A nanobody against subunit F of the Na(+)-translocating NADH-quinone reductase

The chemical problem at this site was to cover a mixed surface. The target, subunit F of the bacterial Na(+)-translocating NADH-quinone reductase, presented aliphatic side chains on and around a helix, acidic groups nearby, and a loop rich in glycine and cysteine that offered much of its surface as backbone. Every structure and binding outcome described here was predicted by computation rather than measured.

Target sequence: MIASIHFEDDQKTVQVEASQPLTKICDEHPASILFGCRSVACGTCLIEVMSGMDNLSPIKDEERILLDILVPDNPNLRLACQCVVQGDIRIRVAE

Starting nanobody: EVQLVESGGGLVQPGGSLRLSCAASGFTIVDFRMSWVRQAPGKGLEWIGRINQSGLAKYNPSLESLVTISRDNSKNTLYLQMNSLRAEDTATYYCARWGAAQYGGGMSDIYWGQGTTVTVSS

In silico complex, binder last:
């Protein structure tokens, strides 16, 4: 199954096989999204999901707790390093 | 050593104003997303706001008219200005530094200060 990922900051769309970590996709298709430690603990990979939130792997408790503390203002935010892409998404670097 | 030290807390009357400081050492504050969070006695953490590397601030909508986040890069210090204080603003106030996105050389964890206590009472 093919998933289409649109990187809004880069004005770029890539097509990849579904069920891949977003970190792997970005390693193979460089984009503006930054990855520090690739864990919840650093928070550097914050993205806004403009469409396709249901096409990302479910948010786990550690990620939800961090986002609820530090960025509760936008329910459409995820940590990119915690995302597996299951279908079409449109994303951008969060402010 | 990364260190965040909050100060400026104390007793203040309702309707008053207070400016909190967060002195940073071991890193340059403009390189990181920084946040203010508070915890009232017996309550969970409440987000106040954040400021990104370019200086853009975002705030908890319920507090936006009452607070301002700023920084002084020459003093490596983050500030929280609070106005029209109410009893419900009584809390311990924390600053936090987010992780760096620097490959191989940046700090990777969120760092928290020890907090400064604000009491709003007559």
């Amino acid at each position: 199954m093919i998933a289409s990922i649109h990187f809004e900051d880069d004005q770029k769309t890539v097509q990849v096989e579904a069920s891949q970590p977003l970190t792997k996709i970005c390693d193979e298709h460089p984009a503006s999204i930054l990855f520090g430690c690739r864990s919840v603990a650093c928070g550097t990979c914050l993205i806004e999901v403009m469409s396709g939130m249901d096409n990302l792997s479910p948010i786990k408790d550690e990620e939800r707790i961090l986002l609820d503390i530090l960025v509760p203002d936008n329910p459409n935010l995820r940590l990119a390093c915690q995302c597996v892409v299951q279908g079409d998404i449109r994303i951008r670097v969060a402010e | 050593e990364v260190q965040l030290v909050e100060s400026g807390g104390g007793l203040v009357q309702p309707g008053g104003s207070l400016r909190l400081s967060c002195a940073a050492s071991g890193f340059t504050i403009v390189d990181f997303r920084m946040s203010w969070v508070r915890q009232a006695p017996g309550k969970g953490l409440e987000w106040i706001g954040r400021i990104n590397q370019s200086g853009l601030a975002k705030y908890n909508p319920s507090l936006e008219s009452l607070v301002t986040i700023s920084r002084d890069n020459s003093k490596n210090t983050l500030y929280l200005q609070m106005n029209s204080l109410r009893a419900e603003d009584t809390a311990t106030y924390y600053c936090a530094r987010w992780g760096a996105a620097q490959y191989g050389g940046g700090m990777s964890d969120i760092y928290w200060g020890q907090g400064t206590t604000v009491t709003v009472s007559s």

Residues are numbered sequentially along each chain, without an antibody scheme. At the start, the binder's W98, I110 and W112, together with L45 and W47, covered the target's hydrophobic L46, L66, I69, L70 and V71. In CDR2, R50 and K58 formed salt bridges with target D73 and E95, while in CDR3 the backbones of G99 and I110 hydrogen-bonded to those of target C42 and A41. Each round made changes to the best nanobody so far, the template, and was judged against it.

Round 1. N52E in CDR2 gave a far poorer predicted binder. The asparagine had only grazed target E95, and with glutamate there the nanobody could not be placed reliably on the target. Repulsion between two neighbouring carboxylates was a plausible cause. The starting design remained the template.

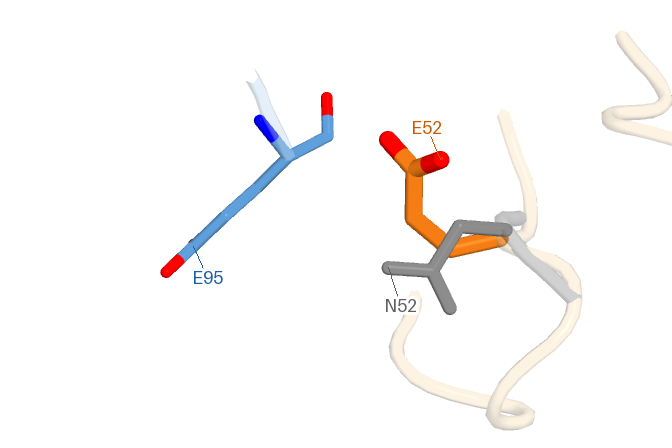
N52E near target E95, overlaid on the earlier pose, with the old side chain gray, the new one orange and target residues blue. Throughout, dashed lines are the polar contacts of just the one model drawn; the discussion ignores those that don't recur across predictions.

Round 2. S108P in CDR3 made a better predicted binder, which became the template. Serine had brushed target C37, A41 and C42, whereas proline rested against L79 in a shifted pose. Binder G105 and G106 gained backbone hydrogen bonds to target Q82, and W98 reached target T44, although G99 and I110 lost their backbone bonds. Proline restricts the main chain, so it may have favored a different loop shape.

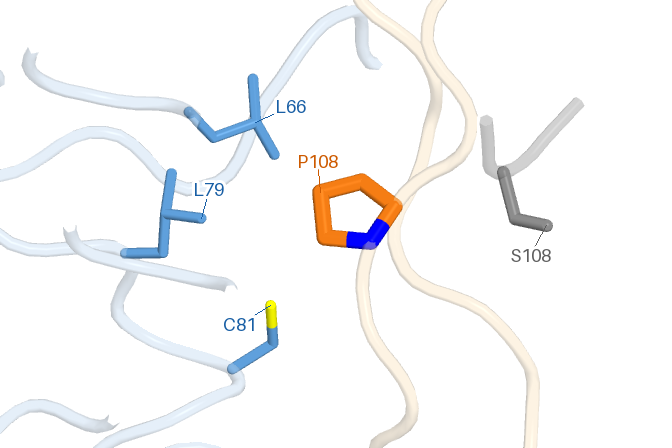
S108P with target L66, L79 and C81, the old binder overlaid on the new pose.

Round 3. With W98P + I110L, both in CDR3, the nanobody was a much poorer predicted binder. The tryptophan had lain against target T44, L46, L70 and V71, and the isoleucine against L66 and L70. The variant had no dependable pose. Losing the broad indole from this hydrophobic patch seemed the likelier cause, but the two changes were not separated.

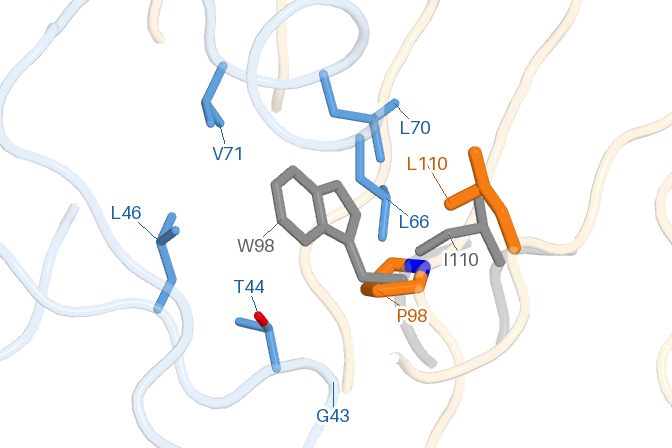
W98P + I110L on the earlier pose, with target T44, L46, L66, L70 and V71.

Round 4. R33N + A100Y produced a far poorer predicted binder. R33, in CDR1, had leaned on target L46 and hydrogen-bonded to the backbone of A94, while A100, in CDR3, had sat lightly against target V40, C42 and G43. No convincing complex emerged. Asparagine may have been too short, or tyrosine too bulky so close to the target's loop, or both.

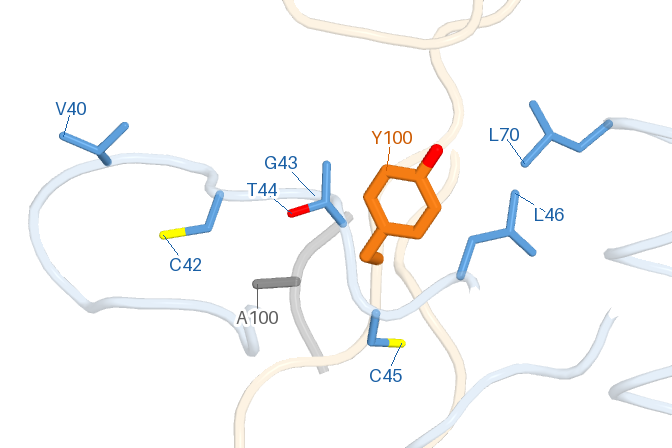
A100Y with target V40, C42, G43, T44, C45, L46 and L70.

Round 5. The CDR3 pair W98L + P108G was a much poorer predicted binder. In the template, W98 had spanned target T44, L46, L70 and V71, and P108 had met target L79; the variant's placement was uncertain. Leucine is hydrophobic but smaller than tryptophan, and glycine frees a backbone that proline restrains, so lost surface and added flexibility could each have contributed.

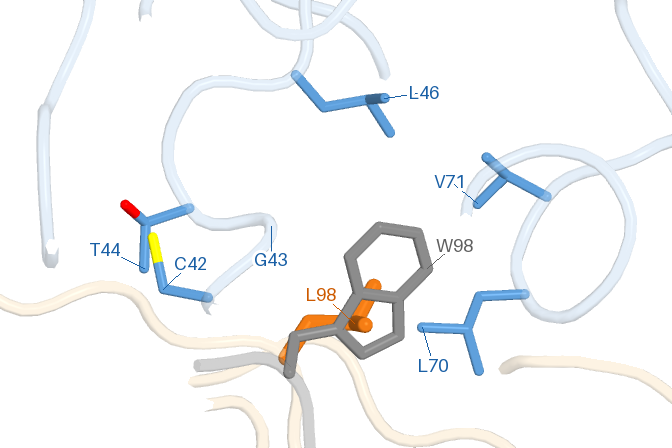
W98L with target C42, G43, T44, L46, L70 and V71.

Round 6. R50K + G106T yielded a far poorer predicted binder, with no trustworthy pose. R50 had touched target V71, paired with D73 and hydrogen-bonded to the backbone of E95, and G106 had made a backbone hydrogen bond to target Q82. Lysine kept the charge but lacked arginine's flat, multiply hydrogen-bonding head. That may have mattered, though threonine could also have distorted CDR3.

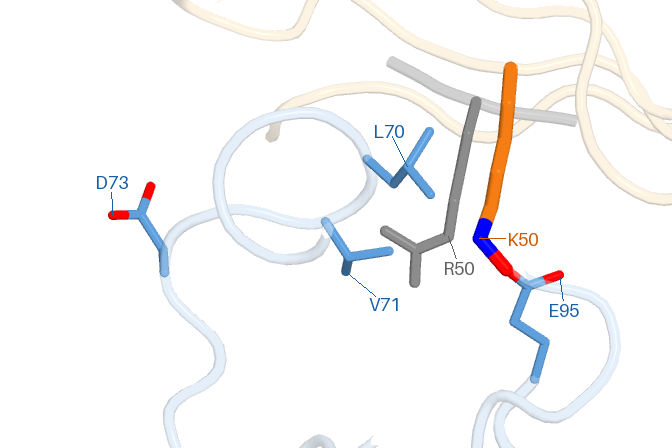
R50K with target L70, V71, D73 and E95.

Round 7. F32Y in CDR1 gave a comparable predicted binder, and the template kept its phenylalanine. That ring had rested on target A41 and C42, whereas tyrosine made no consistent contact. Since the loss cost little, this contact was probably peripheral.

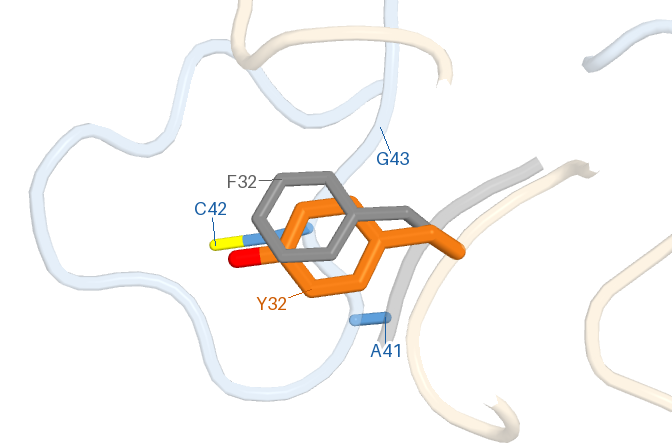
F32Y with target A41, C42 and G43.

Round 8. Combining R50N + Q53N in CDR2 made a much poorer predicted binder. R50 had engaged target V71, D73 and E95, while Q53 had only skimmed target G43, and the variant could not be positioned with confidence. A short, neutral side chain at 50 cannot form the salt bridge, which made it the stronger suspect, although Q53N was not tested alone.

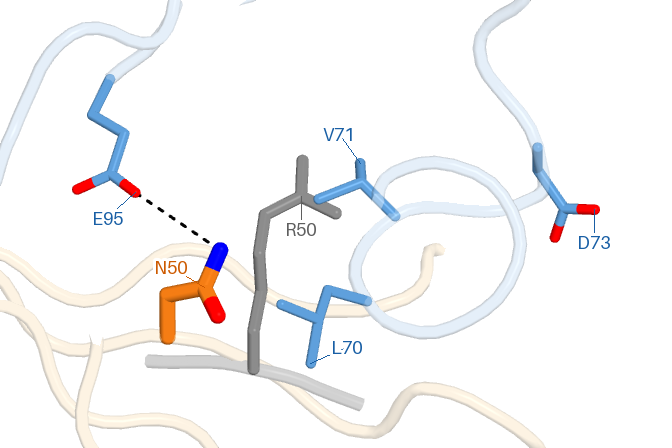
R50N with target L70, V71, D73 and E95.

Round 9. P108I turned the template into a far poorer predicted binder. Where proline had met target L79, isoleucine reached E63, L66 and Q82 as well. Elsewhere, however, binder W98 lost target T44, G105 lost its bond to target Q82, and M107 came away from target E63. The larger side chain apparently gained its contacts at its neighbours' expense, consistent with proline serving mainly to shape the loop.

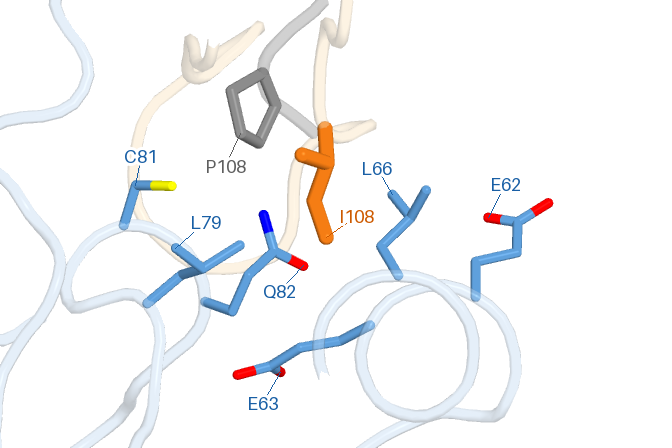
P108I with target E62, E63, L66, L79, C81 and Q82.

Round 10. D31Y in CDR1 resulted in a much poorer predicted binder. Aspartate had made only glancing contact with target A41 and G43, yet the tyrosine variant had no reliable pose. The change added bulk and removed a charge, but the contacts did not explain so large an effect.

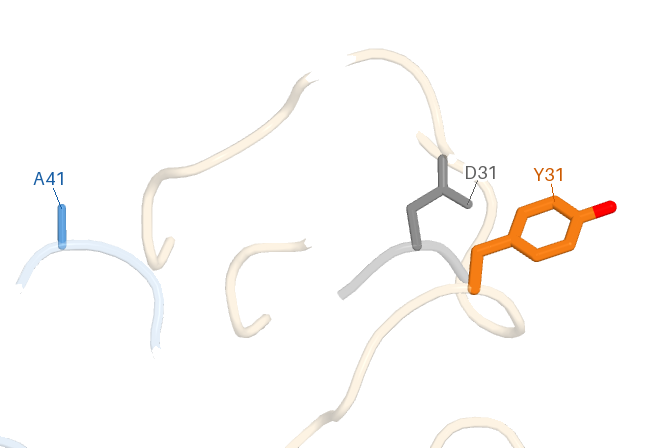
D31Y beside target A41.

Round 11. M107P in CDR3 gave a better predicted binder and was carried forward. Methionine had lain across target E62, E63, L66 and Q82, while proline had no lasting contact. The pose moved: binder G99 regained its backbone bond with target C42, A100 made one to target T44, and N52 settled against target E95. The losses included the K58 salt bridge and the contacts of R33 with target L46 and W98 with target T44. Consecutive prolines may have held CDR3 in a shape suited to backbone pairing.

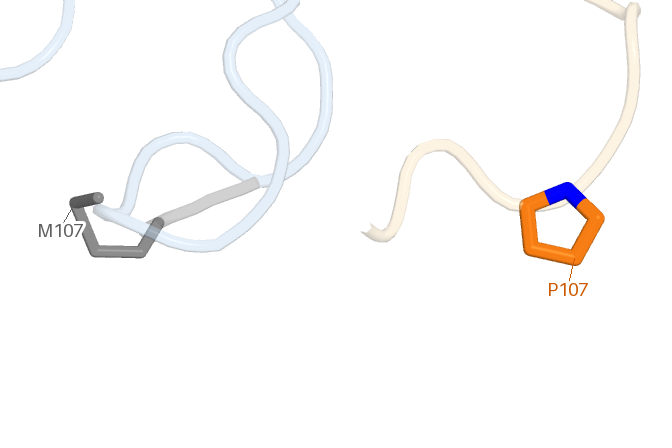
M107P, with the old binder overlaid on the new pose and no target residue near enough to draw.

Round 12. Against this new template, L56S + W98D was a far poorer predicted binder. L56, in CDR2, had contacted target E95, and W98 had covered target G43, L46, L70 and V71. No credible complex remained. Burying a carboxylate against aliphatic groups is costly, and every variant lacking the indole had fared badly, though each had carried a second change.

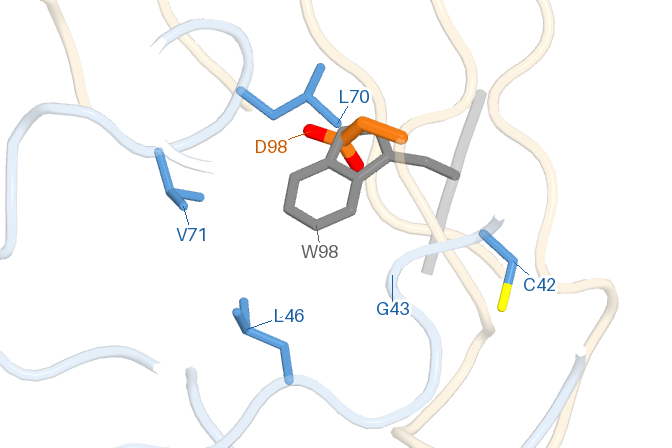
W98D on the earlier pose, with target C42, G43, L46, L70 and V71.

Round 13. R50D alone made a much poorer predicted binder. Arginine had lain against target V71 and formed the salt bridge with D73; with aspartate the pose was undetermined. This isolated position 50 as important. The change removed the long cationic side chain and probably added repulsion from target D73 as well.

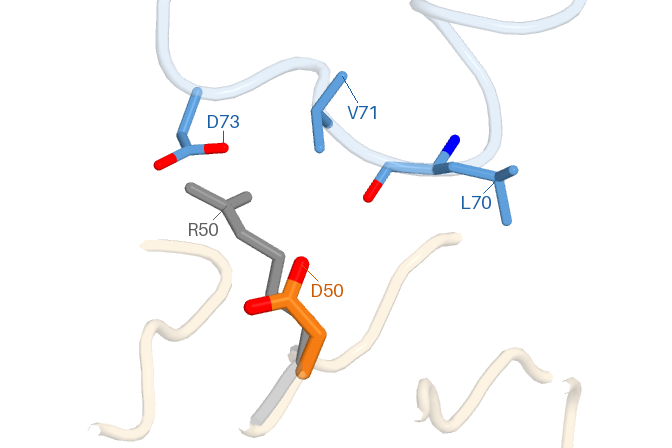
R50D on the earlier pose, with target L70, V71 and D73.

Round 14. A101L in CDR3 gave a poorer predicted binder and was not kept. Alanine had just reached target L34, whereas leucine sat against C45 in an altered pose. Binder R33, G106 and P108 picked up target L46, Q82 and L79, respectively, but N52 lost target E95, W98 lost target G43, and G99 lost its backbone bond with target C42. The extra bulk seemed to push the loop into a less favorable arrangement.

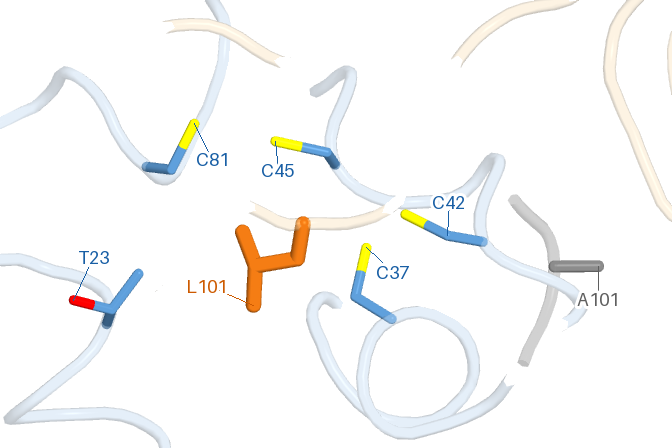
A101L with target T23, C37, C42, C45 and C81, the old binder overlaid on the new pose.

Round 15. A57I + Q102R produced a better predicted binder, and both changes entered the template. Position 57, in CDR2, made no persistent contact with either side chain, and position 102, in CDR3, only grazed target L34 before and after. The contacts did not account for the gain, and neither change could be credited alone.

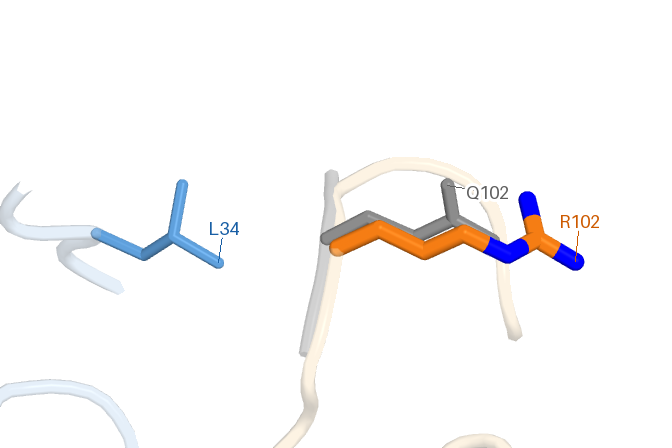
Q102R beside target L34.

Round 16. With Q53S + G104H the nanobody was a better predicted binder and became the template. Neither position, in CDR2 and CDR3 respectively, held a steady contact before or after. Elsewhere, binder R33 regained target L46 and P108 came to rest on target C37. An indirect effect on loop conformation was possible, from either change or both.

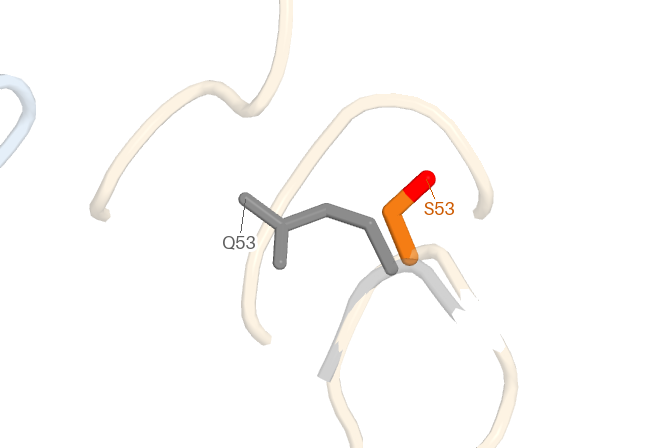
Q53S, with no target residue near enough to draw.

Round 17. G99H in CDR3 left a far poorer predicted binder. Glycine had paired its backbone with that of target C42, and the histidine variant found no well-defined position. Such a close approach of two main chains probably left little room for a side chain, or required backbone angles that glycine adopts most easily.

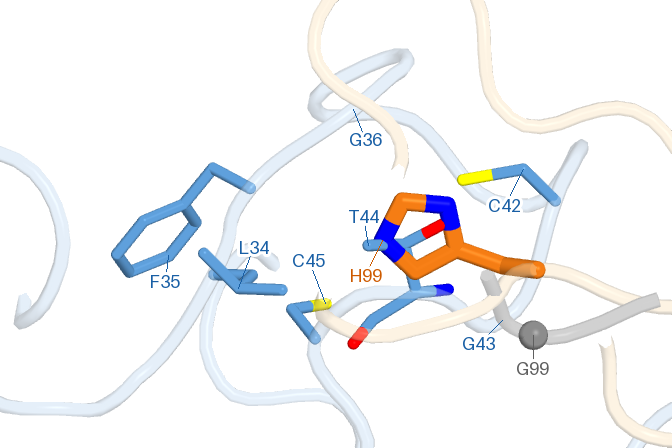
G99H on the earlier pose, with target L34, F35, G36, C42, G43, T44 and C45.

Round 18. R50S was a much poorer predicted binder. Arginine had still been contacting target V71 and D73, and the serine variant could not be placed reliably. Because serine is neutral, repulsion was not needed to explain the losses at this position. Removing arginine's reach and its pairing with D73 appeared to be enough.

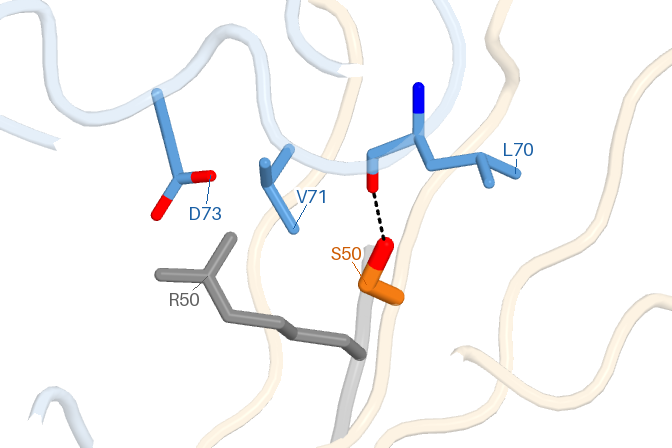
R50S with target L70, V71 and D73.

The best design overall was the template from round 16, carrying Q53S + A57I + Q102R + G104H + M107P + S108P. It was a far better predicted binder than the start, and its interface was modelled with confidence.

Final nanobody: EVQLVESGGGLVQPGGSLRLSCAASGFTIVDFRMSWVRQAPGKGLEWIGRINSSGLIKYNPSLESLVTISRDNSKNTLYLQMNSLRAEDTATYYCARWGAARYHGGPPDIYWGQGTTVTVSS

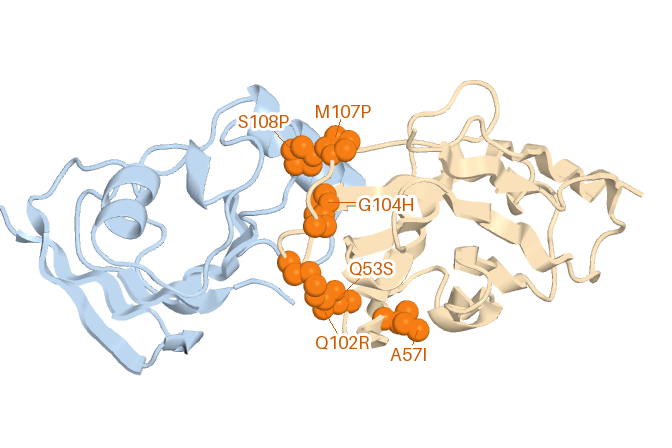
The final complex, with the target pale blue, the binder pale orange and the side chains that differ from the start as orange spheres.

The predictions favored a binder with large hydrophobic side chains over the target's aliphatic patch. In the final model, W98 covered target L46, L70 and V71, I110 met target L66, and the framework's L45, W47 and W112 lay along target I69 and L70. Those framework positions were never varied, so their role rested on the modelled contacts alone. At the acidic edge, the clearest preference was for arginine at 50, opposite target D73. Binder N52 and R33 added hydrogen bonds to the backbone at target E95.

Against the target's cysteine-rich loop, the predictions favored small residues and a restrained CDR3: glycine at 99, alanine over leucine at 101, and prolines at 107 and 108. Binder G99, A100 and I110 made backbone hydrogen bonds to target C42, T44 and A41. The changes to avoid, by these predictions, were replacing R50, putting an acid at 52, adding bulk at 99 or 101, exchanging P108 for isoleucine or D31 for tyrosine, and probably giving up the tryptophan at 98.